The target was a DUF3539 domain-containing protein from Oscillatoriaceae, possibly a single domain of it: MSPPGANVHETTENYLNHPTFGLLYGVCPLQDNQELFTTIYAMRLFFVITYNGVDIHVEPVGRADSRLLIENYLRRLREQGNLQEYKKILCRYQQIFQVKTVAL

The starting binder was a 118-residue nanobody: EVQLVESGGGLVQPGGSLRLSCTASGMISGNNVMGWYRQAPGNQRELAATINSRNYKLYADSVKGRFTISRDKNTVYLQMNSLKPEDTAVYYCHLIDPEGPGDPSEYWGQGTQVTVSS

Computed backbone of the complex, before any changes:
Amino acid sequence: MSPPGANVHETTENYLNHPTFGLLYGVCPLQDNQELFTTIYAMRLFFVITYNGVDIHVEPVGRADSRLLIENYLRRLREQGNLQEYKKILCRYQQIFQVKTVAL
Amino acid sequence: EVQLVESGGGLVQPGGSLRLSCTASGMISGNNVMGWYRQAPGNQRELAATINSRNYKLYADSVKGRFTISRDKNTVYLQMNSLKPEDTAVYYCHLIDPEGPGDPSEYWGQGTQVTVSS
Repeated sequence: MSPPGANVHETTENYLNHPTFGLLYGVCPLQDNQELFTTIYAMRLFFVITYNGVDIHVEPVGRADSRLLIENYLRRLREQGNLQEYKKILCRYQQIFQVKTVAL
Repeated sequence: EVQLVESGGGLVQPGGSLRLSCTASGMISGNNVMGWYRQAPGNQRELAATINSRNYKLYADSVKGRFTISRDKNTVYLQMNSLKPEDTAVYYCHLIDPEGPGDPSEYWGQGTQVTVSS
């Protein structure tokens, strides 16, 4: 009923069950065939996932680098005028990094 | 009331193939993640293969290149080729529903035995 059920246009969150790291939650796309993921509960580990067809490569990234990656994506969304996606990703960013406001 | 029913296990010679299937029934969100865990005697249950709602697939290193996971709606398949004695295990269908009442909810099948022996 929340975010996945509210959008019929497939804005549903992306999840992966990793053999080593457990359930991962998709935070935002980065660039061609790459997405940033984090662990679903504590949101302390971050991964860049690269898609090669149906195959997936998972690479750990640090929390500080992850923050910059999301901030860069938010900046691009604002420049493109994509307010719907911007608000969605901003909400995720604020939850992960426990920030009250972001002026990007 | 989500239920997972597996089938397709059995006895096969090394180098052979088996295809497992699992159908999920009940109220399940569309963004669910399905997969197969396996448990050999004396070992902990381990994830062998998984597939999400966007058809992205992950495999344990031990089965990569030999096993192929696929899905059709709420039915998941595991094609197991080039089977080895080390693949002998009970294979469990697994489903994660991120929107389930457990937030997320996990569901398990009863398991199907796969035995690879000459």

The site centred on a target strand running from Asn14 to Asn17, together with Pro19 in the following loop and nearby Leu23, Tyr51 and Ile56. The nanobody's CDR2 supplied most of the contacts, while CDR1 and CDR3 met at target Tyr15, and framework residues reached Asn17 and Pro19. Numbering is sequential along each chain and follows no antibody scheme. The structures were modelled, so every effect on binding is a prediction and not a measurement.

Each design was made from, and compared with, the best one so far, called the template.

## Design 1: V33I and K57T

The substitutions V33I and K57T left the predicted hold on the target neither tighter nor looser. In CDR1, Val33 had rested on target Tyr15, and the larger isoleucine also reached Leu16. In CDR2, lysine and threonine at 57 both merely grazed target Val54 and Ile56, although neighbouring binder Tyr56 picked up Val54. The extra packing brought no net gain, and neither substitution was kept.

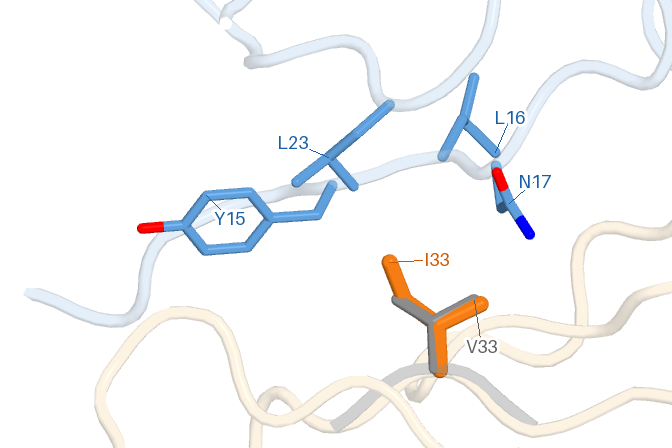
V33I, with the old side chain in gray, the new one in orange, and target Tyr15, Leu16, Asn17 and Leu23 in blue. Each close-up shows one of several predicted models, with close polar atoms joined by dashes; only those that persist from model to model count as bonds in the text.

## Design 2: P104S

P104S seemed neutral for modelled binding. Pro104 in CDR3 had only brushed target Leu23 and Tyr41, and serine made no lasting contact. There was probably little to lose at this edge of the interface, and the template stayed as it was.

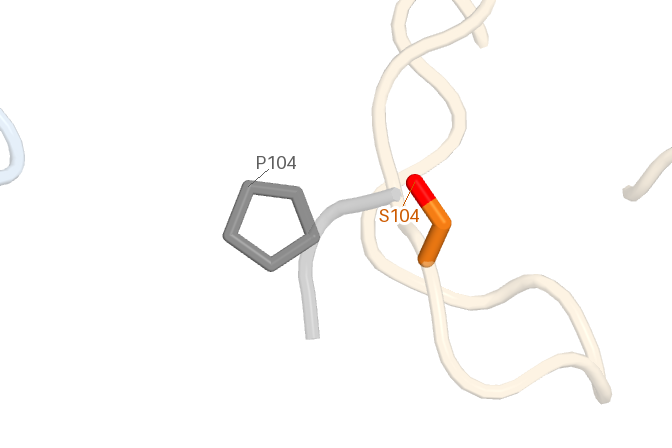
P104S, with the old binder superimposed on the new pose and no target residue near enough to show.

## Design 3: Y59I

The complex bearing Y59I was predicted to be about as tight as the template's. Tyr59 in CDR2 had made glancing contact with target Pro19, which isoleucine did not maintain. Binder Leu47 also came away from target Asn17, and binder Leu58 from Pro19. These contacts appeared dispensable in this setting, but nothing was gained, so tyrosine stayed.

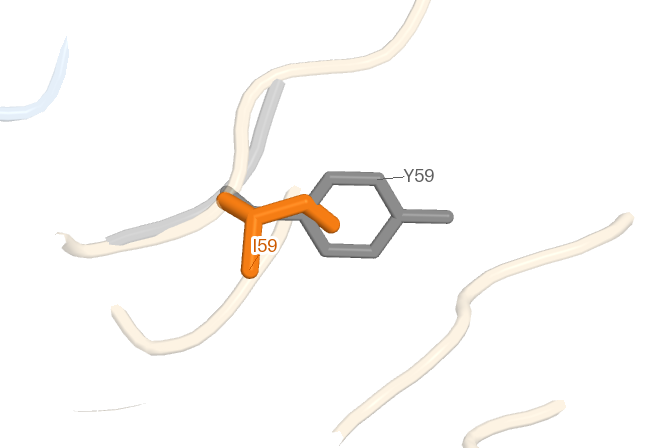
Y59I, with no target residue within drawing distance.

## Design 4: Y56K

For the Y56K variant, computed affinity stayed level. Tyr56 in CDR2 had lain against target Tyr51 and Ile56, whereas lysine kept only Tyr51. Elsewhere, binder Asn31 gained target Glu13, while binder Leu47 and Asn52 lost their packing on Asn17 and Leu16, respectively. Lysine's long aliphatic stem may have stood in for part of the ring. The substitution was not carried forward.

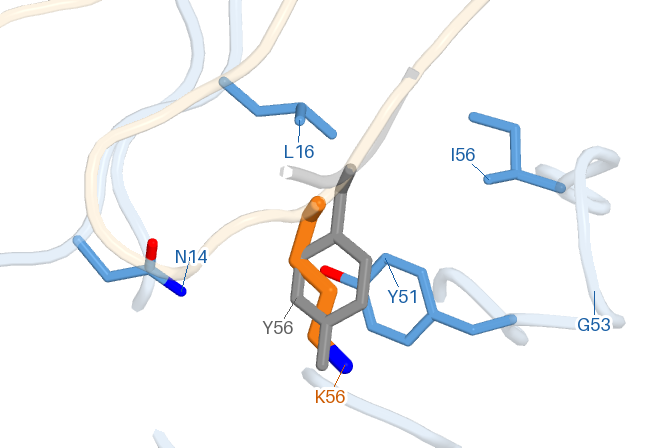
Y56K beside target Asn14, Leu16, Tyr51 and Ile56.

## Design 5: R54L

Set against the template, R54L came out equivalent in predicted binding. Arg54 in CDR2 had hydrogen-bonded to the backbone of target Thr12 and leaned on Asn14. Leucine preserved the packing but could not make the bond. That bond was apparently worth little, as often happens where water competes for the same groups. Arginine remained in the template.

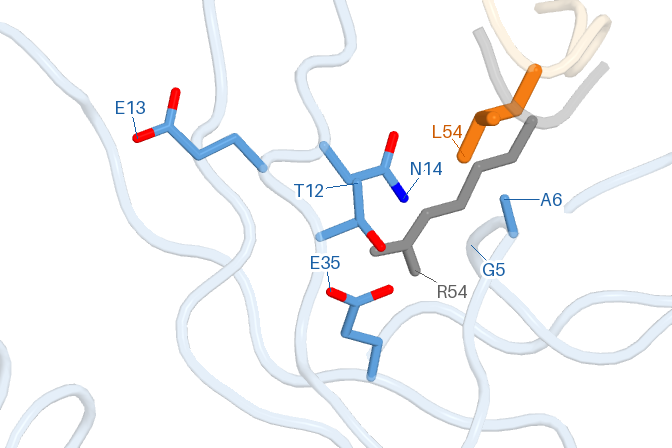
R54L with target Thr12, Glu13, Asn14 and Glu35.

## Design 6: Y56D

With Y56D, the binder's modelled hold on the target became looser. Aspartate still touched target Tyr51 and Ile56, as tyrosine had. Binder Asn52 lost target Leu16, but that had also happened with Y56K at no cost, so the contacts alone did not explain the result. A short carboxylate probably paid more to shed water against these largely nonpolar neighbours than did lysine, whose charge can reach toward solvent. Y56D was dropped.

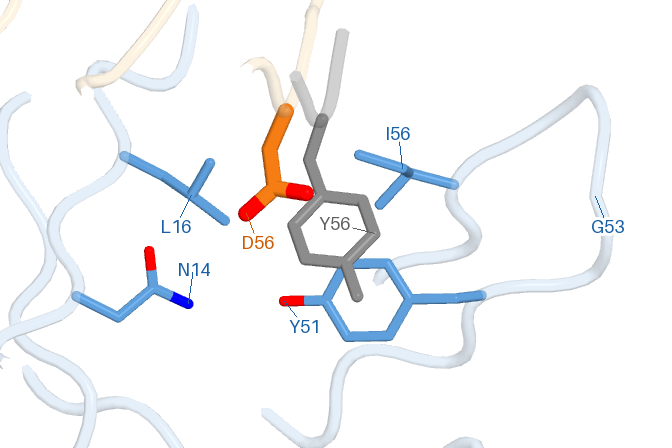
Y56D facing target Asn14, Leu16, Tyr51 and Ile56.

## Design 7: N31D and T50Q

Together, N31D and T50Q seemed to help predicted binding. In CDR1, Asn31 had only skimmed target Glu13 and Tyr15, whereas aspartate settled against both. In CDR2, Thr50 had packed against target Asn17, and the longer glutamine added a hydrogen bond to that residue's backbone.

The pose also shifted. Binder Asn55 made a backbone hydrogen bond to target Tyr51, while binder Tyr56 traded Ile56 for packing on Phe37 and a hydrogen bond to Glu35. Binder Leu47 lost target Asn17, and binder Asn52 lost Leu16. Glutamine's reach offered a plausible explanation, but neither substitution was tested alone, so the credit belonged to the pair. This design became the template.

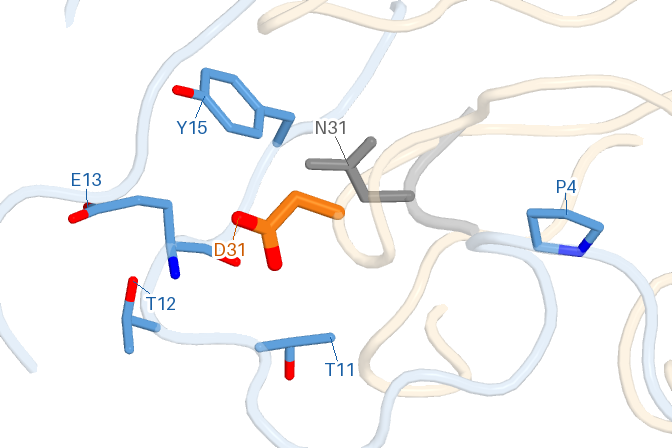
N31D near target Thr11, Thr12, Glu13 and Tyr15.

## Design 8: D31V

The complex bearing D31V was predicted to be tighter than the new template's. Valine sat against the same target residues as aspartate, Glu13 and Tyr15. It probably suited them better because it removed a negative charge beside the glutamate and offered a nonpolar surface to the ring.

Binder Asn52 regained target Leu16, and binder Tyr56 packed against Leu16 and Ile56 while giving up its bond to Glu35. Binder Ile96 lost target Leu23. Val31 was carried forward with Gln50.

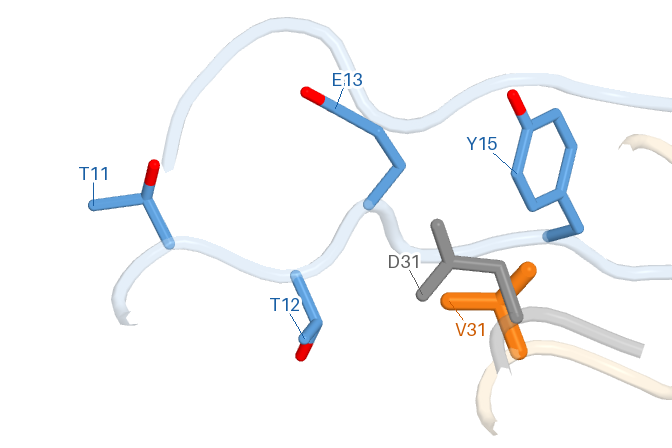
D31V against target Thr11, Thr12, Glu13 and Tyr15.

## Design 9: D103Q

For the D103Q variant, expected affinity stayed level with the template. Asp103 in CDR3 had made a backbone hydrogen bond to target Tyr41, and glutamine had no persistent contact. As with position 104, this end of the loop seemed to contribute little. The template kept its aspartate.

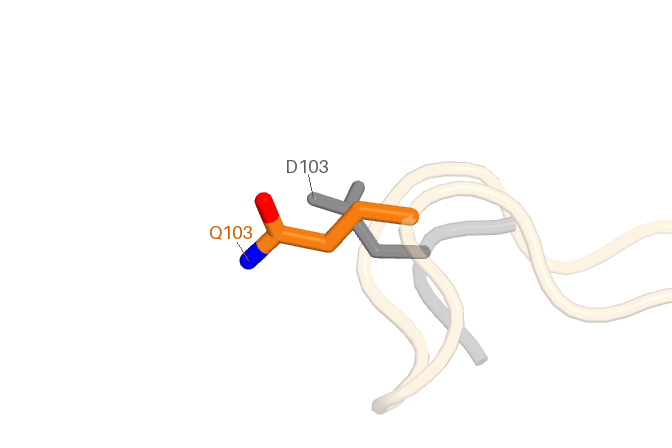
D103Q, with no target residue close enough to appear.

## Design 10: L58Q

Compared with the template, L58Q came out worse in computed binding. Leu58 in CDR2 had bridged target Pro19 and Ile56, and glutamine held only Ile56. Binder Tyr56 lost target Leu16 and Ile56, and the backbone bond from binder Asn55 to Tyr51 disappeared.

New hydrogen bonds from binder Tyr37 and Gln50 to target Asn17 did not make up for this, nor did the return of binder Ile96 to Leu23. A polar amide probably fitted poorly between nonpolar side chains and unsettled the neighbouring packing. Leucine was retained.

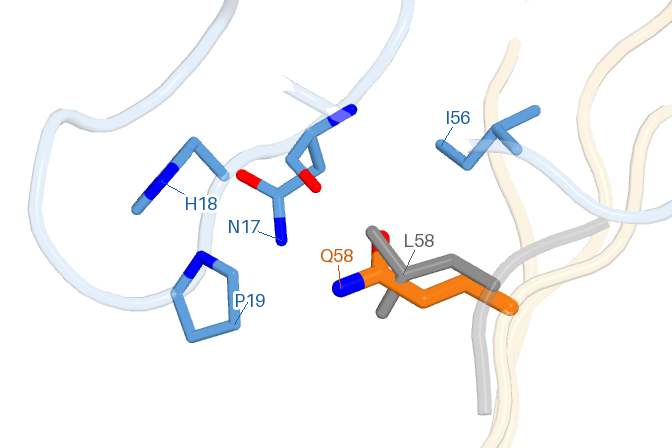
L58Q among target Asn17, His18, Pro19 and Ile56.

## Design 11: L58P

The substitution L58P made the predicted hold far looser. The binder could no longer be placed reliably on the target, so there were no new contacts to interpret. Proline lacks leucine's reach toward target Pro19 and Ile56. It also removes a backbone NH and constrains the chain, which may have distorted this stretch of CDR2. It was discarded.

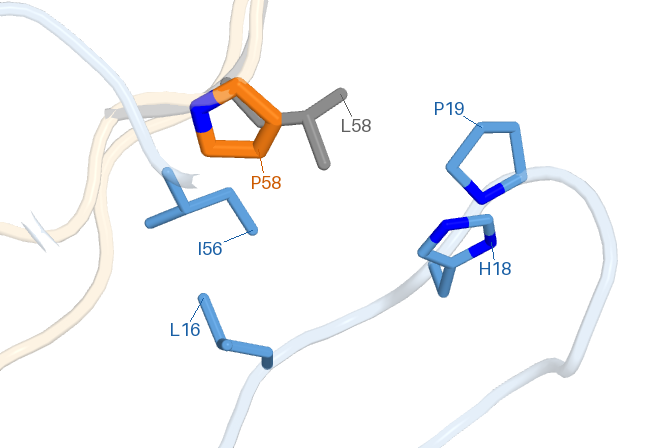
L58P superimposed on the template's pose, with target Leu16, His18, Pro19 and Ile56.

## Design 12: Q50L and K57S

Q50L with K57S seemed to hurt modelled binding severely. In the template, Gln50 had packed against target Asn17 and bonded to its backbone, while Lys57 shared a backbone-to-backbone hydrogen bond with target Ile56. The variant gave no trustworthy pose.

Leucine cannot make glutamine's side-chain bond and may have covered a polar backbone group without satisfying it. Serine could in principle keep the bond at 57, where threonine had been tolerated in the earlier pose. Q50L was therefore the likelier cause, though it was not isolated. Neither substitution was kept.

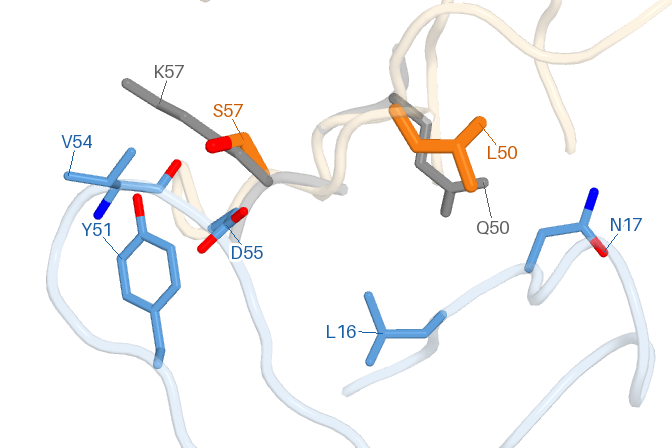
Q50L and K57S laid over the template's pose, with target Leu16, Asn17, Tyr51, Val54 and Asp55.

## Design 13: L58E

The complex bearing L58E was predicted to be far looser than the template's. Leucine's contacts with target Pro19 and Ile56 gave way to an arrangement too uncertain to read. Glutamate is nearly the same shape as glutamine yet did more harm, which suggested that burying a charge in this nonpolar spot cost more than burying a neutral amide. Leu58 again stayed.

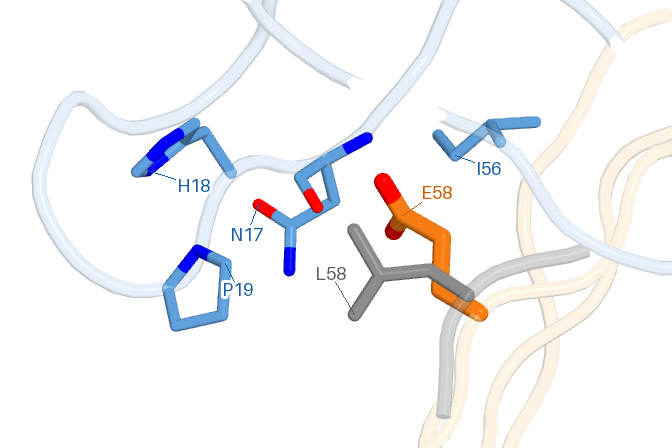
L58E with target Asn17, His18, Pro19 and Ile56.

## Design 14: P98F

For the P98F variant, computed affinity fell sharply. Pro98 in CDR3 had nestled against target Tyr15 and Leu23, and with phenylalanine no dependable binding mode emerged. Being hydrophobic was evidently not enough. The larger ring may have crowded the site, or the loop may have needed proline to hold its shape. The template was unchanged.

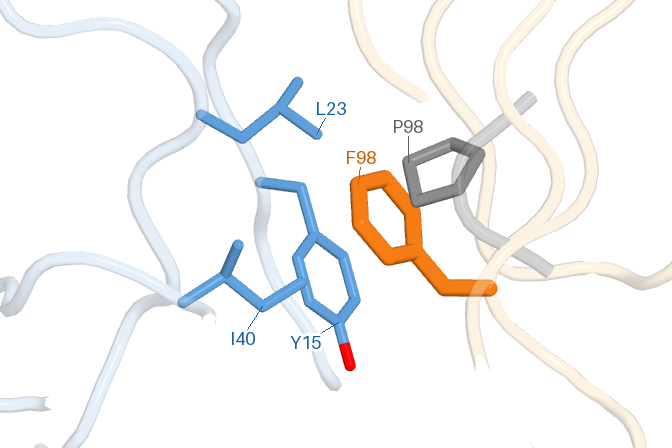
P98F near target Tyr15, Leu23 and Ile40.

## Design 15: V33I

Tried alone against the current template, V33I came out equivalent in predicted binding. Isoleucine kept valine's contact with target Tyr15 and added Leu16 and Asn17, while binder Tyr59 lost target Asp55. As in the first design, touching more of the strand from this position brought no net benefit, and valine stayed.

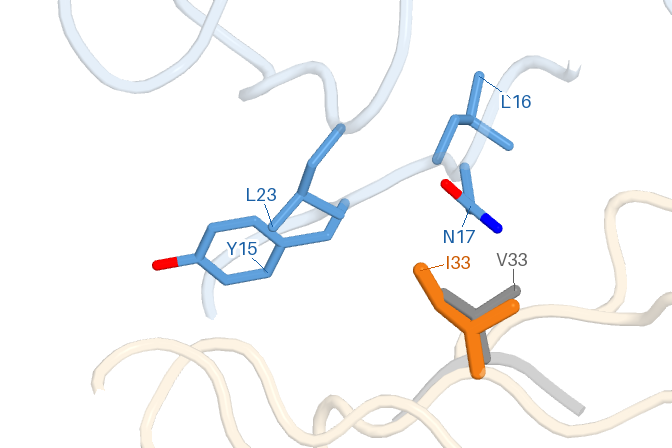
V33I alongside target Tyr15, Leu16, Asn17 and Leu23.

## Design 16: Y56W

With Y56W, the binder's modelled hold on the target became tighter. Tyr56 had packed against target Leu16, Phe37, Tyr51 and Ile56. Tryptophan kept all of these and extended to Asn33, Glu35 and Ile49. Elsewhere, binder Ile96 regained target Leu23, and binder Tyr59 lost Asp55. The broad indole probably covered this mostly hydrophobic patch, spread over several strands, more completely than tyrosine could. The substitution was kept.

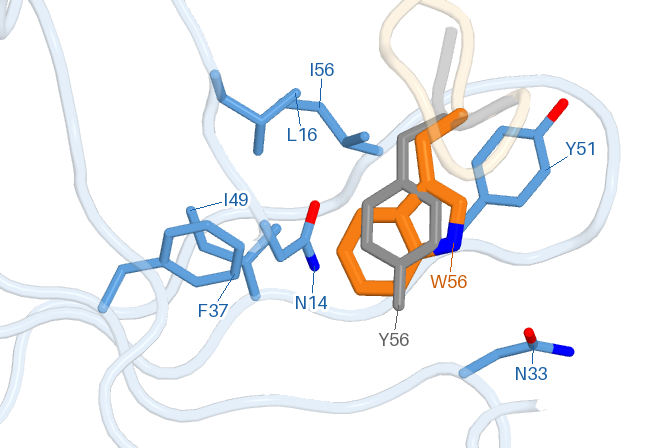
Y56W among target Leu16, Asn33, Phe37, Ile49, Tyr51 and Ile56.

## The resulting binder

The best design overall was Design 16, which carried N31V, T50Q and Y56W and was predicted to bind far better than the starting nanobody.

Its sequence was: EVQLVESGGGLVQPGGSLRLSCTASGMISGVNVMGWYRQAPGNQRELAAQINSRNWKLYADSVKGRFTISRDKNTVYLQMNSLKPEDTAVYYCHLIDPEGPGDPSEYWGQGTQVTVSS

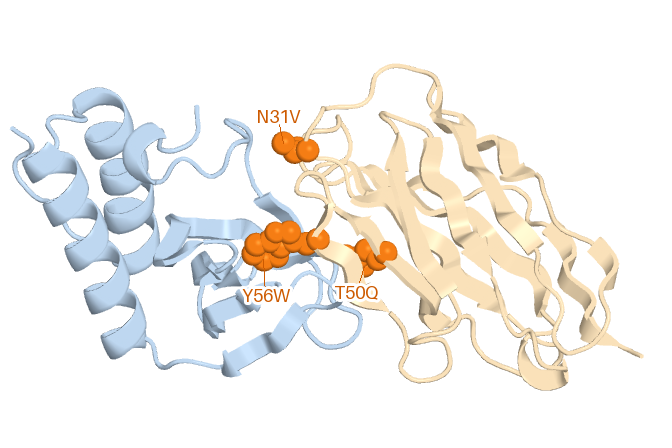
The whole final complex, with the target in pale blue, the binder in pale orange, and the side chains that differ from the start as orange spheres.

## What this target wants from a binder

The predictions favored an interface built around CDR2. Position 56 did best with a large aromatic side chain over target Leu16, Phe37, Ile49, Tyr51 and Ile56, and position 58 with a nonpolar leucine between Pro19 and Ile56. Polar residues complemented the central strand, with binder Gln50 bonding to the backbone of target Asn17, and binder Asn52 to Asn14 and the backbone of Tyr15. The support for Gln50 came only from paired substitutions, however, and Asn52 was never varied.

Around target Tyr15, the predictions favored compact nonpolar residues: valine over aspartate at binder position 31, and proline over phenylalanine at 98. The substitutions tried at 33, 54, 59, 103 and 104 made little difference, even when they added packing or removed a hydrogen bond.

The choices to avoid, on these predictions, were a negative charge at 31, 56 or 58, a polar amide or proline at 58, a bulky ring at 98, and probably leucine at 50.